A nanobody against a Rho guanine nucleotide exchange factor from Bacillota

The target, this exchange factor or possibly one domain of it: MKRNVWLTVHGEQQYEGMSADSSDLRVRGTMEETRDGYLLRYEETDGDGKVTTATRLALAPDCIILTRTGEVTSEMVFAEGKEHTSFYAVPYGTLTVAVKAESVKWKLDEDGGMLALRYAITIGGQRGKCALRIRVRTEE

The starting nanobody: QLQLVESGGGLVQAGGSLRLSCTASGSIISQGWFRQGPGKEREFVAVIYLSDGKEYYVDSVKGRFTISRDNAKNTLYLQMNSLKSEDTAVYYCAAIYFSPFFRMYWGKGTRVTVSS

Structure prediction before any mutation:
């Protein structure tokens, strides 16, 4: 069953040599139950309402797969204690991305819930540590 | 979130020079310049990576344009020399900001017109 949801997305990051930073996004999306867990989807738009980025989060018992398409195309796989290397396609080339998840947790039901990640990352030679928390709530 | 503000565009004679500026807020991984000429698609011009300072250019501008960055001011520059009419375009500052919202961020652009 596919449900309309609000997603509150909070990210924190600290890259070597840079100040800590954070970001927040509140967006509408969908939540769908799958055989092994849940599938979350949301889109981001520009000022004219044109979709610029689509995000997909596949939640399974022991991993989360984050896929983005649009202006940037990427896939990140988060499984605790494992390193996953992939490539980000950007307009001026390809960046190597490696993630190593330190904590991968989620709990959702038909009314929504929460997911949380902590991970180390290397992208384009830049190393960092990141945390992601998403709260999911069904629409009234 | 991340904001990119360009300046420095204008009208210049062929063979002349202009310097574009772009001030960014927030943490970024790389920053660069793109341009869109009349009736053309947006194309890459130059990029600088903040981790190692390496610079990359489209072939048509090599030797004429120089990208640089003032990290204390969080400002990106594009020095454009030996300008040609083919360089006429709206120039966009762009950045990659990594987060769960990771995407390309774009400025509103600054117009450069090269007259013959």
């Amino acid at each position: 069953m596919k449900r309309n949801v609000w997603l509150t997305v909070h990210g924190e990051q600290q890259y070597e040599g840079m100040s800590a930073d954070s970001s927040d996004l509140r967006v509408r999306g969908t939540m769908e139950e799958t055989r092994d867990g849940y599938l979350l989807r949301y889109e981001e738009t520009d000022g004219d309402g044109k979709v610029t980025t689509a995000t997909r989060l596949a939640l399974a018992p022991d991993c989360i797969i984050l896929t983005r398409t649009g202006e940037v195309t990427s896939e990140m796989v988060f499984a605790e204690g494992k390193e996953h290397t992939s490539f980000y396609a950007v307009p001026y080339g390809t960046l190597t991305v490696a993630v190593k998840a330190e904590s991968v947790k989620w709990k959702l039901d038909e009314d929504g819930g929460m997911l949380a990640l902590r991970y180390a990352i290397t992208i384009g030679g830049q190393r960092g540590k990141c945390a992601l928390r998403i709260r999911v709530r069904t629409e009234e | 979130q991340l904001q990119l503000v360009e300046s420095g565009g204008g009208l210049v004679q062929a063979g002349g020079s202009l310097r574009l500026s772009c001030t960014a807020s927030g943490s970024i991984i790389s920053q660069g310049w793109f341009r869109q000429g009349p009736g053309k698609e947006r194309e890459f011009v130059a990029v600088i990576y903040l981790s190692d300072g390496k610079e990359y250019y489209v072939d048509s501008v090599k030797g004429r344009f120089t990208i640089s960055r003032d990290n204390a001011k969080n400002t990106l520059y594009l020095q454009m020399n030996s300008l040609k009419s083919e360089d006429t375009a709206v120039y966009y500052c762009a950045a990659i900001y990594f987060s769960p919202f990771f995407r390309m961020y774009w400025g509103k652009g600054t117009r450069v017109t090269v007259s013959s």

The site is built mainly from strands and adjoining loops. Nanobody Phe34, Phe44, Val47 and Tyr49 gather around target Tyr92, while nanobody residues 96 to 104 reach both nonpolar surfaces, including target Tyr88, Pro91 and Ile123, and polar groups, including target Gln13, Glu44 and Arg68. Numbering is sequential along each chain and follows no antibody scheme.

All structures and mutational effects here are computed, not measured. Each nanobody variant is compared with the reference, the best design up to that point.

The first variant is p.Tyr97Ala/p.Arg103Lys. Tyr97 hydrogen-bonds to target Gln13 and Asp21, while Arg103 forms a salt bridge with target Glu44 and a hydrogen bond with target Thr52. Predicted binding is about the same. Lys103 keeps the salt bridge and Ala97 makes no steady contact, so the lost hydrogen bonds seem dispensable, perhaps because water can replace them.

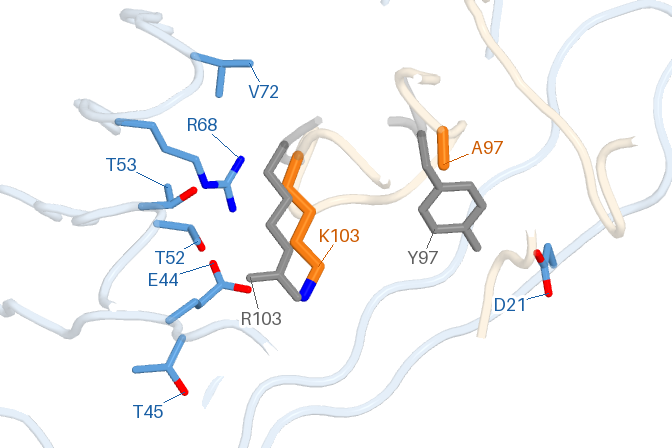
Mutations p.Tyr97Ala/p.Arg103Lys near target Asp21, Glu44 and Thr52, with old side chains gray, new ones orange and target residues blue. Dashes in these pictures mark polar contacts in a single prediction; the text counts only contacts that most of the models share.

In p.Met104Trp, the outgoing methionine lies against target Glu71, Pro91 and Tyr92. The variant ranks level with the reference. Tryptophan covers target Val72, Pro91 and Tyr92, suggesting room for a large ring but little reward for it.

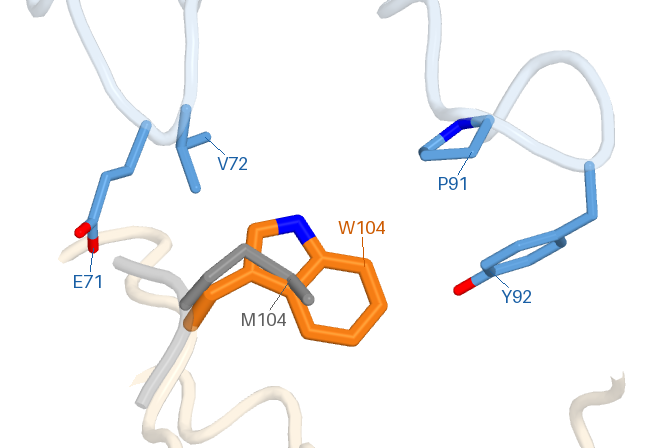
Mutation p.Met104Trp beside target Glu71, Val72, Pro91 and Tyr92.

Variant p.Gly26Lys/p.Met104Asn changes that methionine along with a glycine that grazes target Asp21. The ranking hardly moves. Lys26 forms a salt bridge with target Asp21, while Asn104 only brushes target Glu71. A gain may offset a loss, but the effects cannot be separated.

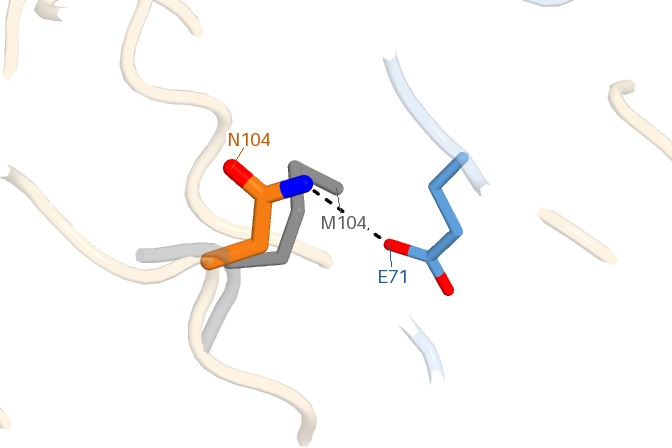
Mutation p.Met104Asn near target Glu71, with the old nanobody superposed on the new pose.

In p.Ser51Gly/p.Phe102Leu, the original serine hydrogen-bonds to the backbone of target Gly124; the phenylalanine contacts target Tyr88 and Ile123 and has a backbone hydrogen bond to target Arg68. Predicted binding is stronger, and this becomes the reference. Gly51 makes a backbone hydrogen bond to target Gln126, Leu102 meets target Val72 and Tyr88, and nanobody Ser99 gains a hydrogen bond to target Gln13. Smaller residues may let the loops settle better, though neither mutation can be credited alone.

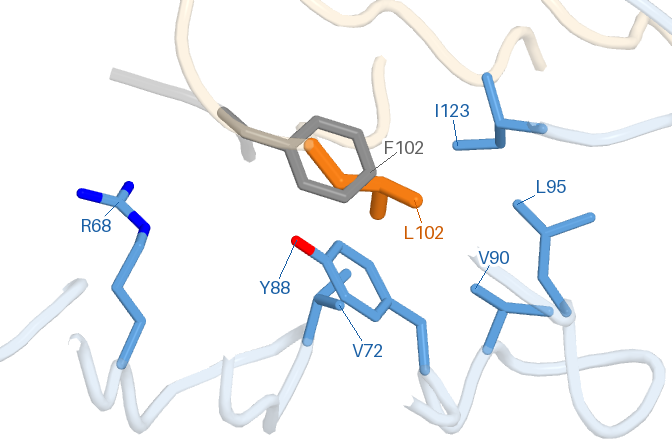
Mutation p.Phe102Leu among target Arg68, Val72, Tyr88 and Ile123.

Variant p.Tyr49Asn/p.Phe98Val replaces two aromatics: Tyr49 rests on target Tyr92 and Leu95, and Phe98 on target Met76, Tyr88, Ile121 and Ile123. It ranks about the same. Asn49 hydrogen-bonds to target Tyr92, while Val98 touches target Tyr15 and bonds through its backbone to target Gln13, possibly compensating for the lost packing.

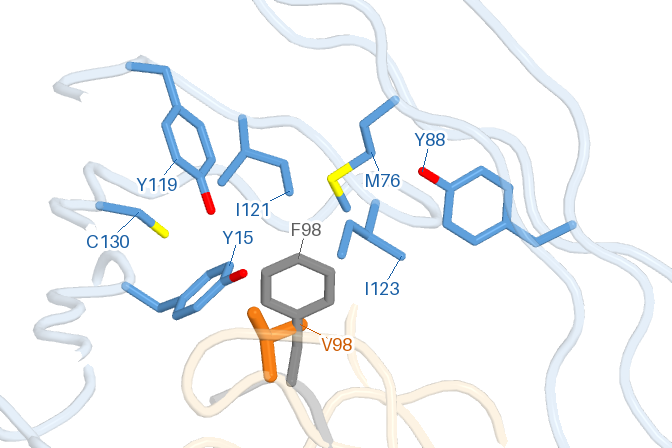
Mutation p.Phe98Val with target Tyr15, Met76, Tyr88, Ile121 and Ile123.

Before p.Tyr97His/p.Leu102Ile, Tyr97 hydrogen-bonds to target Asp21 and Leu102 contacts target Val72 and Tyr88. Predicted binding is essentially unchanged. Both replacements preserve these interactions, and Ile102 also reaches target Ile123, so either branched side chain appears to suit position 102.

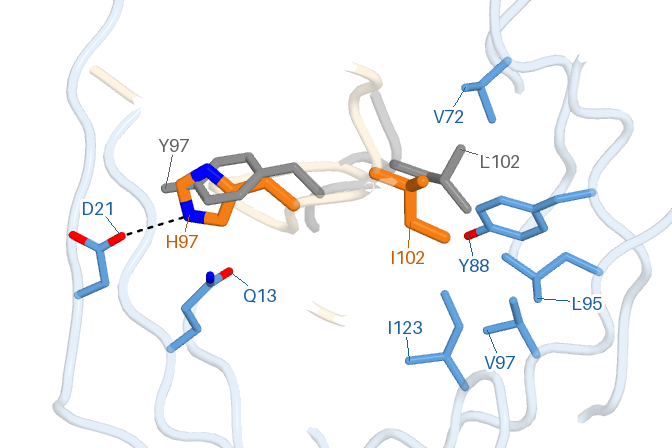
Mutations p.Tyr97His/p.Leu102Ile with target Asp21, Val72, Tyr88 and Ile123.

Variant p.Ile29Leu/p.Phe98Pro alters an isoleucine touching target Tyr15, Ile123 and Gln126, and the phenylalanine lying against target Met76, Tyr88, Ile121 and Ile123. It ranks alongside the reference. Leu29 keeps the same partners, whereas Pro98 rests only on target Tyr15. Again, a ring at 98 seems unnecessary.

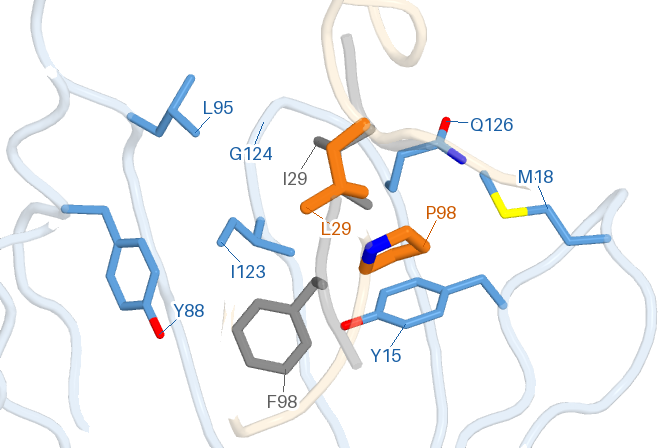
Mutations p.Ile29Leu/p.Phe98Pro near target Tyr15, Tyr88, Ile123 and Gln126.

With p.Met104Tyr, the methionine being replaced now contacts target Val72 and Pro91. Predicted binding stays similar. Tyrosine adds packing against target Glu71 and Val90 and a hydrogen bond to the backbone of target Ala89. However, nanobody Ser30, Phe34 and Ile96 lose interactions with target Tyr92, which may cancel the benefit.

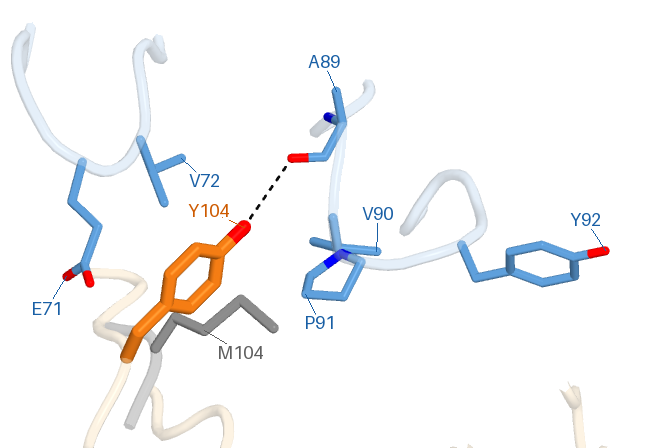
Mutation p.Met104Tyr beside target Glu71, Val72 and Ala89 through Tyr92.

In p.Phe98Leu/p.Ser99Asn, the phenylalanine on the patch around target Tyr88 and Ile121 changes together with the serine bonded to target Gln13. The variant ranks higher, and both mutations are carried forward. The pose shifts: Leu98 contacts target Tyr15, Met18 and Gln126 and bonds through its backbone to target Gln13, while Asn99 scarcely reaches the target. Nanobody Ser30, Ile96 and Phe101 gain packing, so the advantage may lie in the overall reseating.

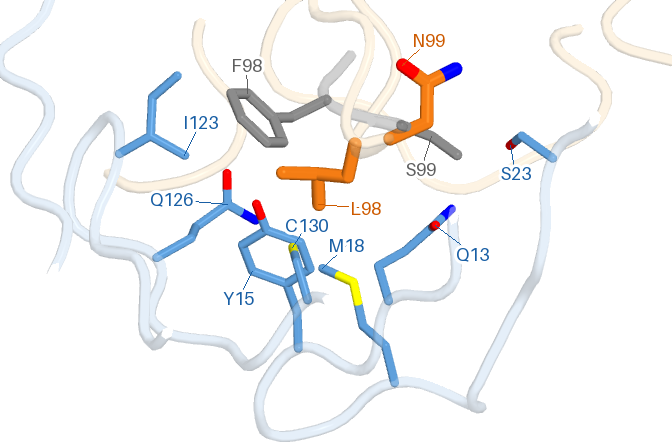
Mutations p.Phe98Leu/p.Ser99Asn with target Gln13, Tyr15, Met18 and Gln126.

Variant p.Met104Ser shortens the side chain resting on target Val72 and Pro91. Predicted binding is weaker. Serine merely skims target Glu71 and Val72, and nanobody Phe34 also loses target Pro91. This pose probably benefits from nonpolar cover of the proline; the tolerated Asn104 came in an earlier background and with an added salt bridge.

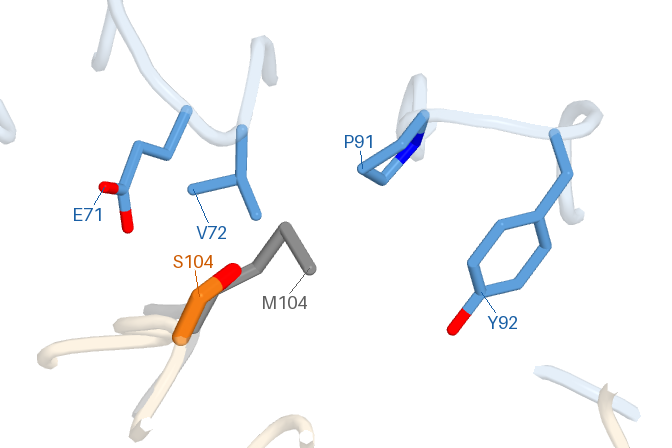
Mutation p.Met104Ser facing target Glu71, Val72 and Pro91.

In p.Val47Ile/p.Met104Ile, the original valine touches target Tyr92, and the methionine target Val72 and Pro91. The pair ranks lower. Ile47 keeps its partner, but in a shifted pose Ile104 misses target Pro91 and nanobody Ser30 leaves target Tyr92. Either mutation could be disturbing the fit around this target loop.

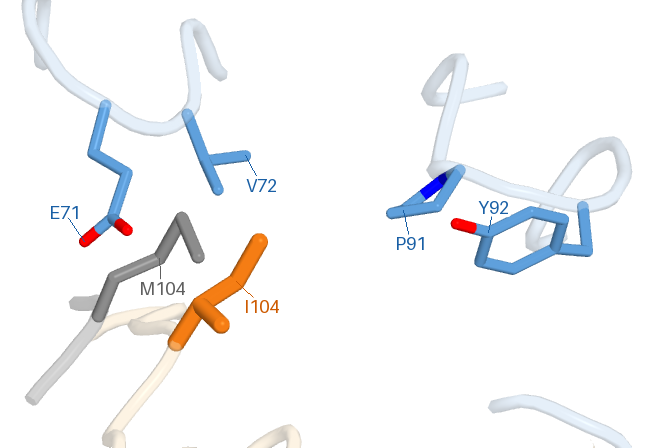
Mutation p.Met104Ile near target Val72, Pro91 and Tyr92.

Variant p.Arg103Gly removes the side chain salt-bridged to target Glu44. Predicted binding changes little. As the pose shifts, Gly103 makes a backbone hydrogen bond to the same glutamate, and nanobody Ser27 gains hydrogen bonds to target Asp21. The charge pair thus appears replaceable.

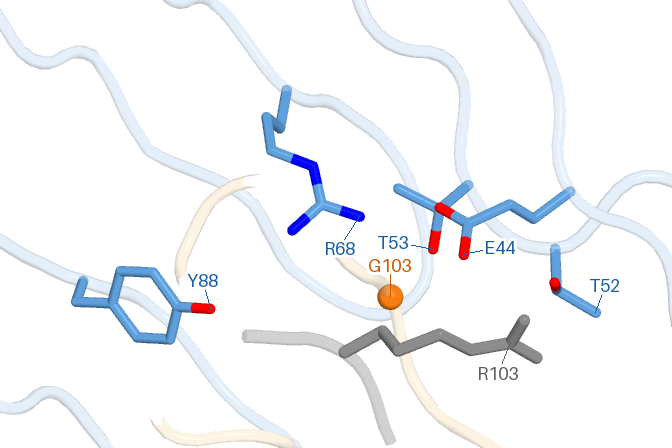
Mutation p.Arg103Gly with target Glu44, Thr52 and Arg68.

Variant p.Phe101Arg/p.Arg103Trp changes that arginine and a phenylalanine that contacts target Val9, Ser23 and Leu25, with a backbone hydrogen bond to target Arg68. It ranks far lower. No reliable pose emerges, so contacts cannot explain the result. A charge on a largely nonpolar patch, or excess bulk at 103, might be responsible.

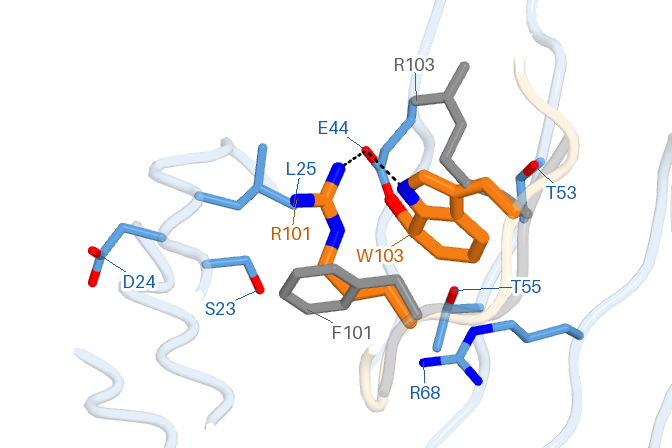
Mutations p.Phe101Arg/p.Arg103Trp with target Ser23, Leu25, Glu44 and Arg68.

In p.Phe101Val/p.Met104Ile, the same phenylalanine is exchanged along with the methionine on target Val72 and Pro91. Weaker binding is predicted. The pose shifts, and Ile104 retains both partners, but Val101 meets target Leu66 and Arg68 instead of the phenylalanine's patch. Valine may be too short, although its effect is not isolated.

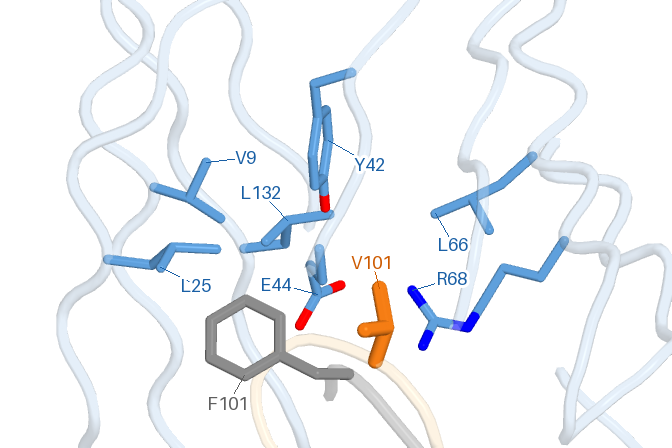
Mutation p.Phe101Val among target Val9, Leu25, Leu66 and Arg68.

Variant p.Met104His changes only the residue against target Val72 and Pro91. It ranks lower than the reference. Histidine keeps the valine contact but loses the proline, consistent with this pose favoring nonpolar cover there.

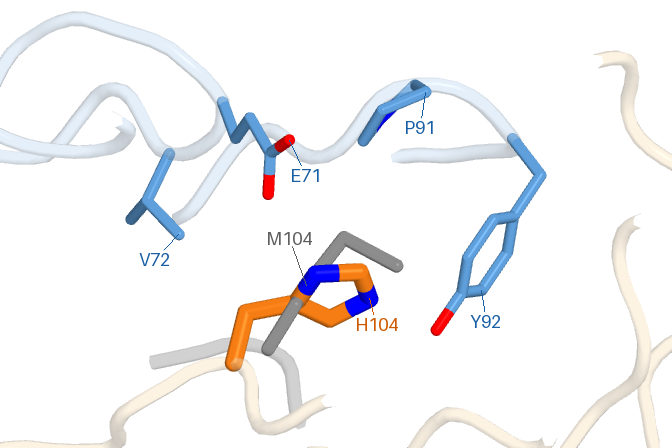
Mutation p.Met104His beside target Glu71, Val72 and Pro91.

In p.Ile29Leu, the outgoing isoleucine now lies against target Ile123 alone. Predicted binding is much stronger, and the variant becomes the reference. Leu29 spans target Leu95 and Ile123, and nanobody Pro100 gains packing with target Gln13 and Cys130. Moving the side-chain branch outward plausibly improves the fit. Context seems to matter, since the same mutation brought no new partner or gain alongside p.Phe98Pro in an earlier pose.

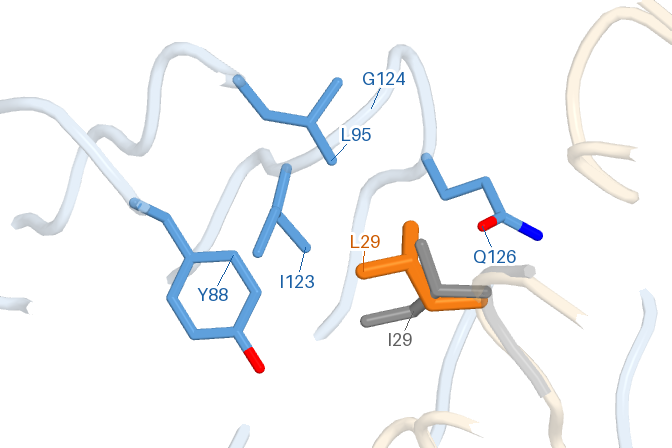
Mutation p.Ile29Leu near target Leu95, Ile123 and Gln126.

Variant p.Ser27Ile/p.Gly51Glu enlarges two residues in marginal contact, Ser27 with target Met18 and Ser19, and Gly51 with target Gln126. It ranks lower. Ile27 now lies against target Met18 and Glu51 against target Gln126, added contacts that do not explain the decline. Partly burying a charge or losing glycine's flexibility may be costly.

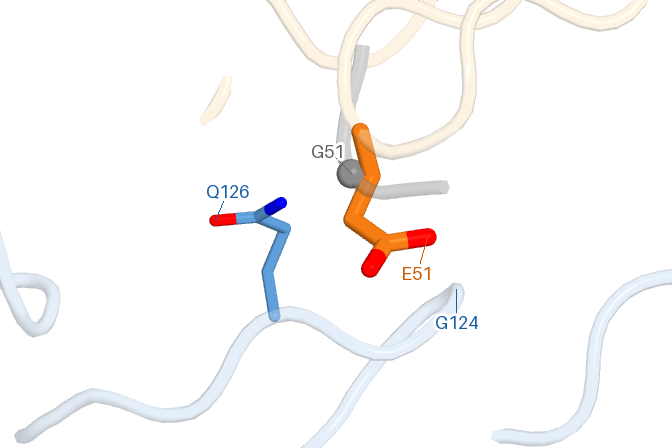
Mutation p.Gly51Glu beside target Gly124 and Gln126.

In p.Leu102Ser, the original leucine contacts target Tyr88 and Ile123, with a backbone hydrogen bond to that tyrosine. Predicted binding is far weaker. Serine retains both interactions with the tyrosine but loses target Ile123, and nanobody Leu98 and Pro100 lose contacts with target Gln13. A sizable hydrophobic side chain here probably braces the whole loop.

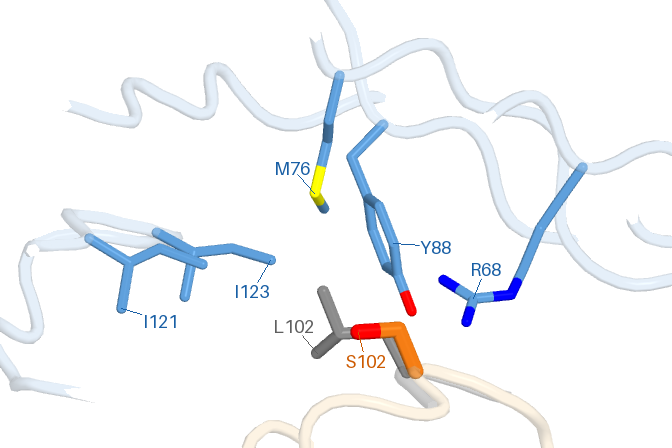
Mutation p.Leu102Ser with target Met76, Tyr88 and Ile123.

The best design carries p.Ile29Leu/p.Ser51Gly/p.Phe98Leu/p.Ser99Asn/p.Phe102Leu. It ranks far higher than the starting nanobody, and its interface is predicted with moderate confidence.

Its sequence: QLQLVESGGGLVQAGGSLRLSCTASGSILSQGWFRQGPGKEREFVAVIYLGDGKEYYVDSVKGRFTISRDNAKNTLYLQMNSLKSEDTAVYYCAAIYLNPFLRMYWGKGTRVTVSS

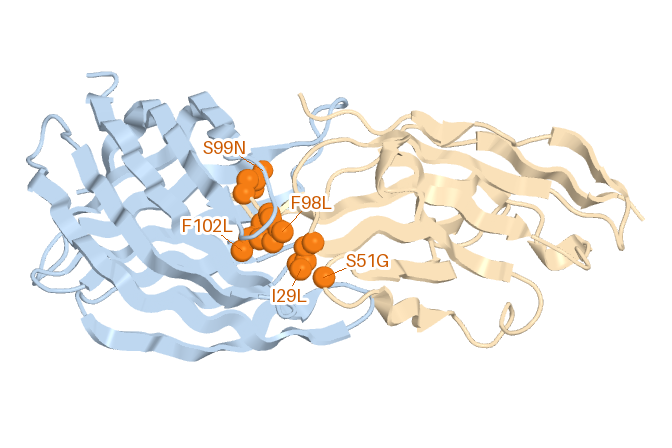
The final complex, with the target pale blue, the nanobody pale orange and side chains that differ from the start as orange spheres.

Against this target, the predictions favor well-fitted hydrophobic side chains supported by backbone hydrogen bonds. On the nanobody, this means leucine at 29 to span target Leu95 and Ile123, and leucine or probably isoleucine at 102 against target Tyr88 and Ile123. Position 104 favors methionine to cover target Pro91, with tryptophan and tyrosine tolerated in earlier references. Phe101 against target Val9, Leu98 against target Tyr15 and Met18, and the nanobody's Gly51 and Asn99 belong to the favored arrangement, though their support comes only from paired mutations. Nanobody Ser30, Phe34, Phe44, Val47 and Tyr49 supply a largely aromatic cradle for target Tyr92.

The predictions are fairly indifferent to the polar side-chain contacts of nanobody positions 97 and 103. They disfavor serine at 102 most clearly, as well as serine or histidine at 104, both combinations containing Ile104, and the pairs p.Phe101Arg/p.Arg103Trp and p.Ser27Ile/p.Gly51Glu.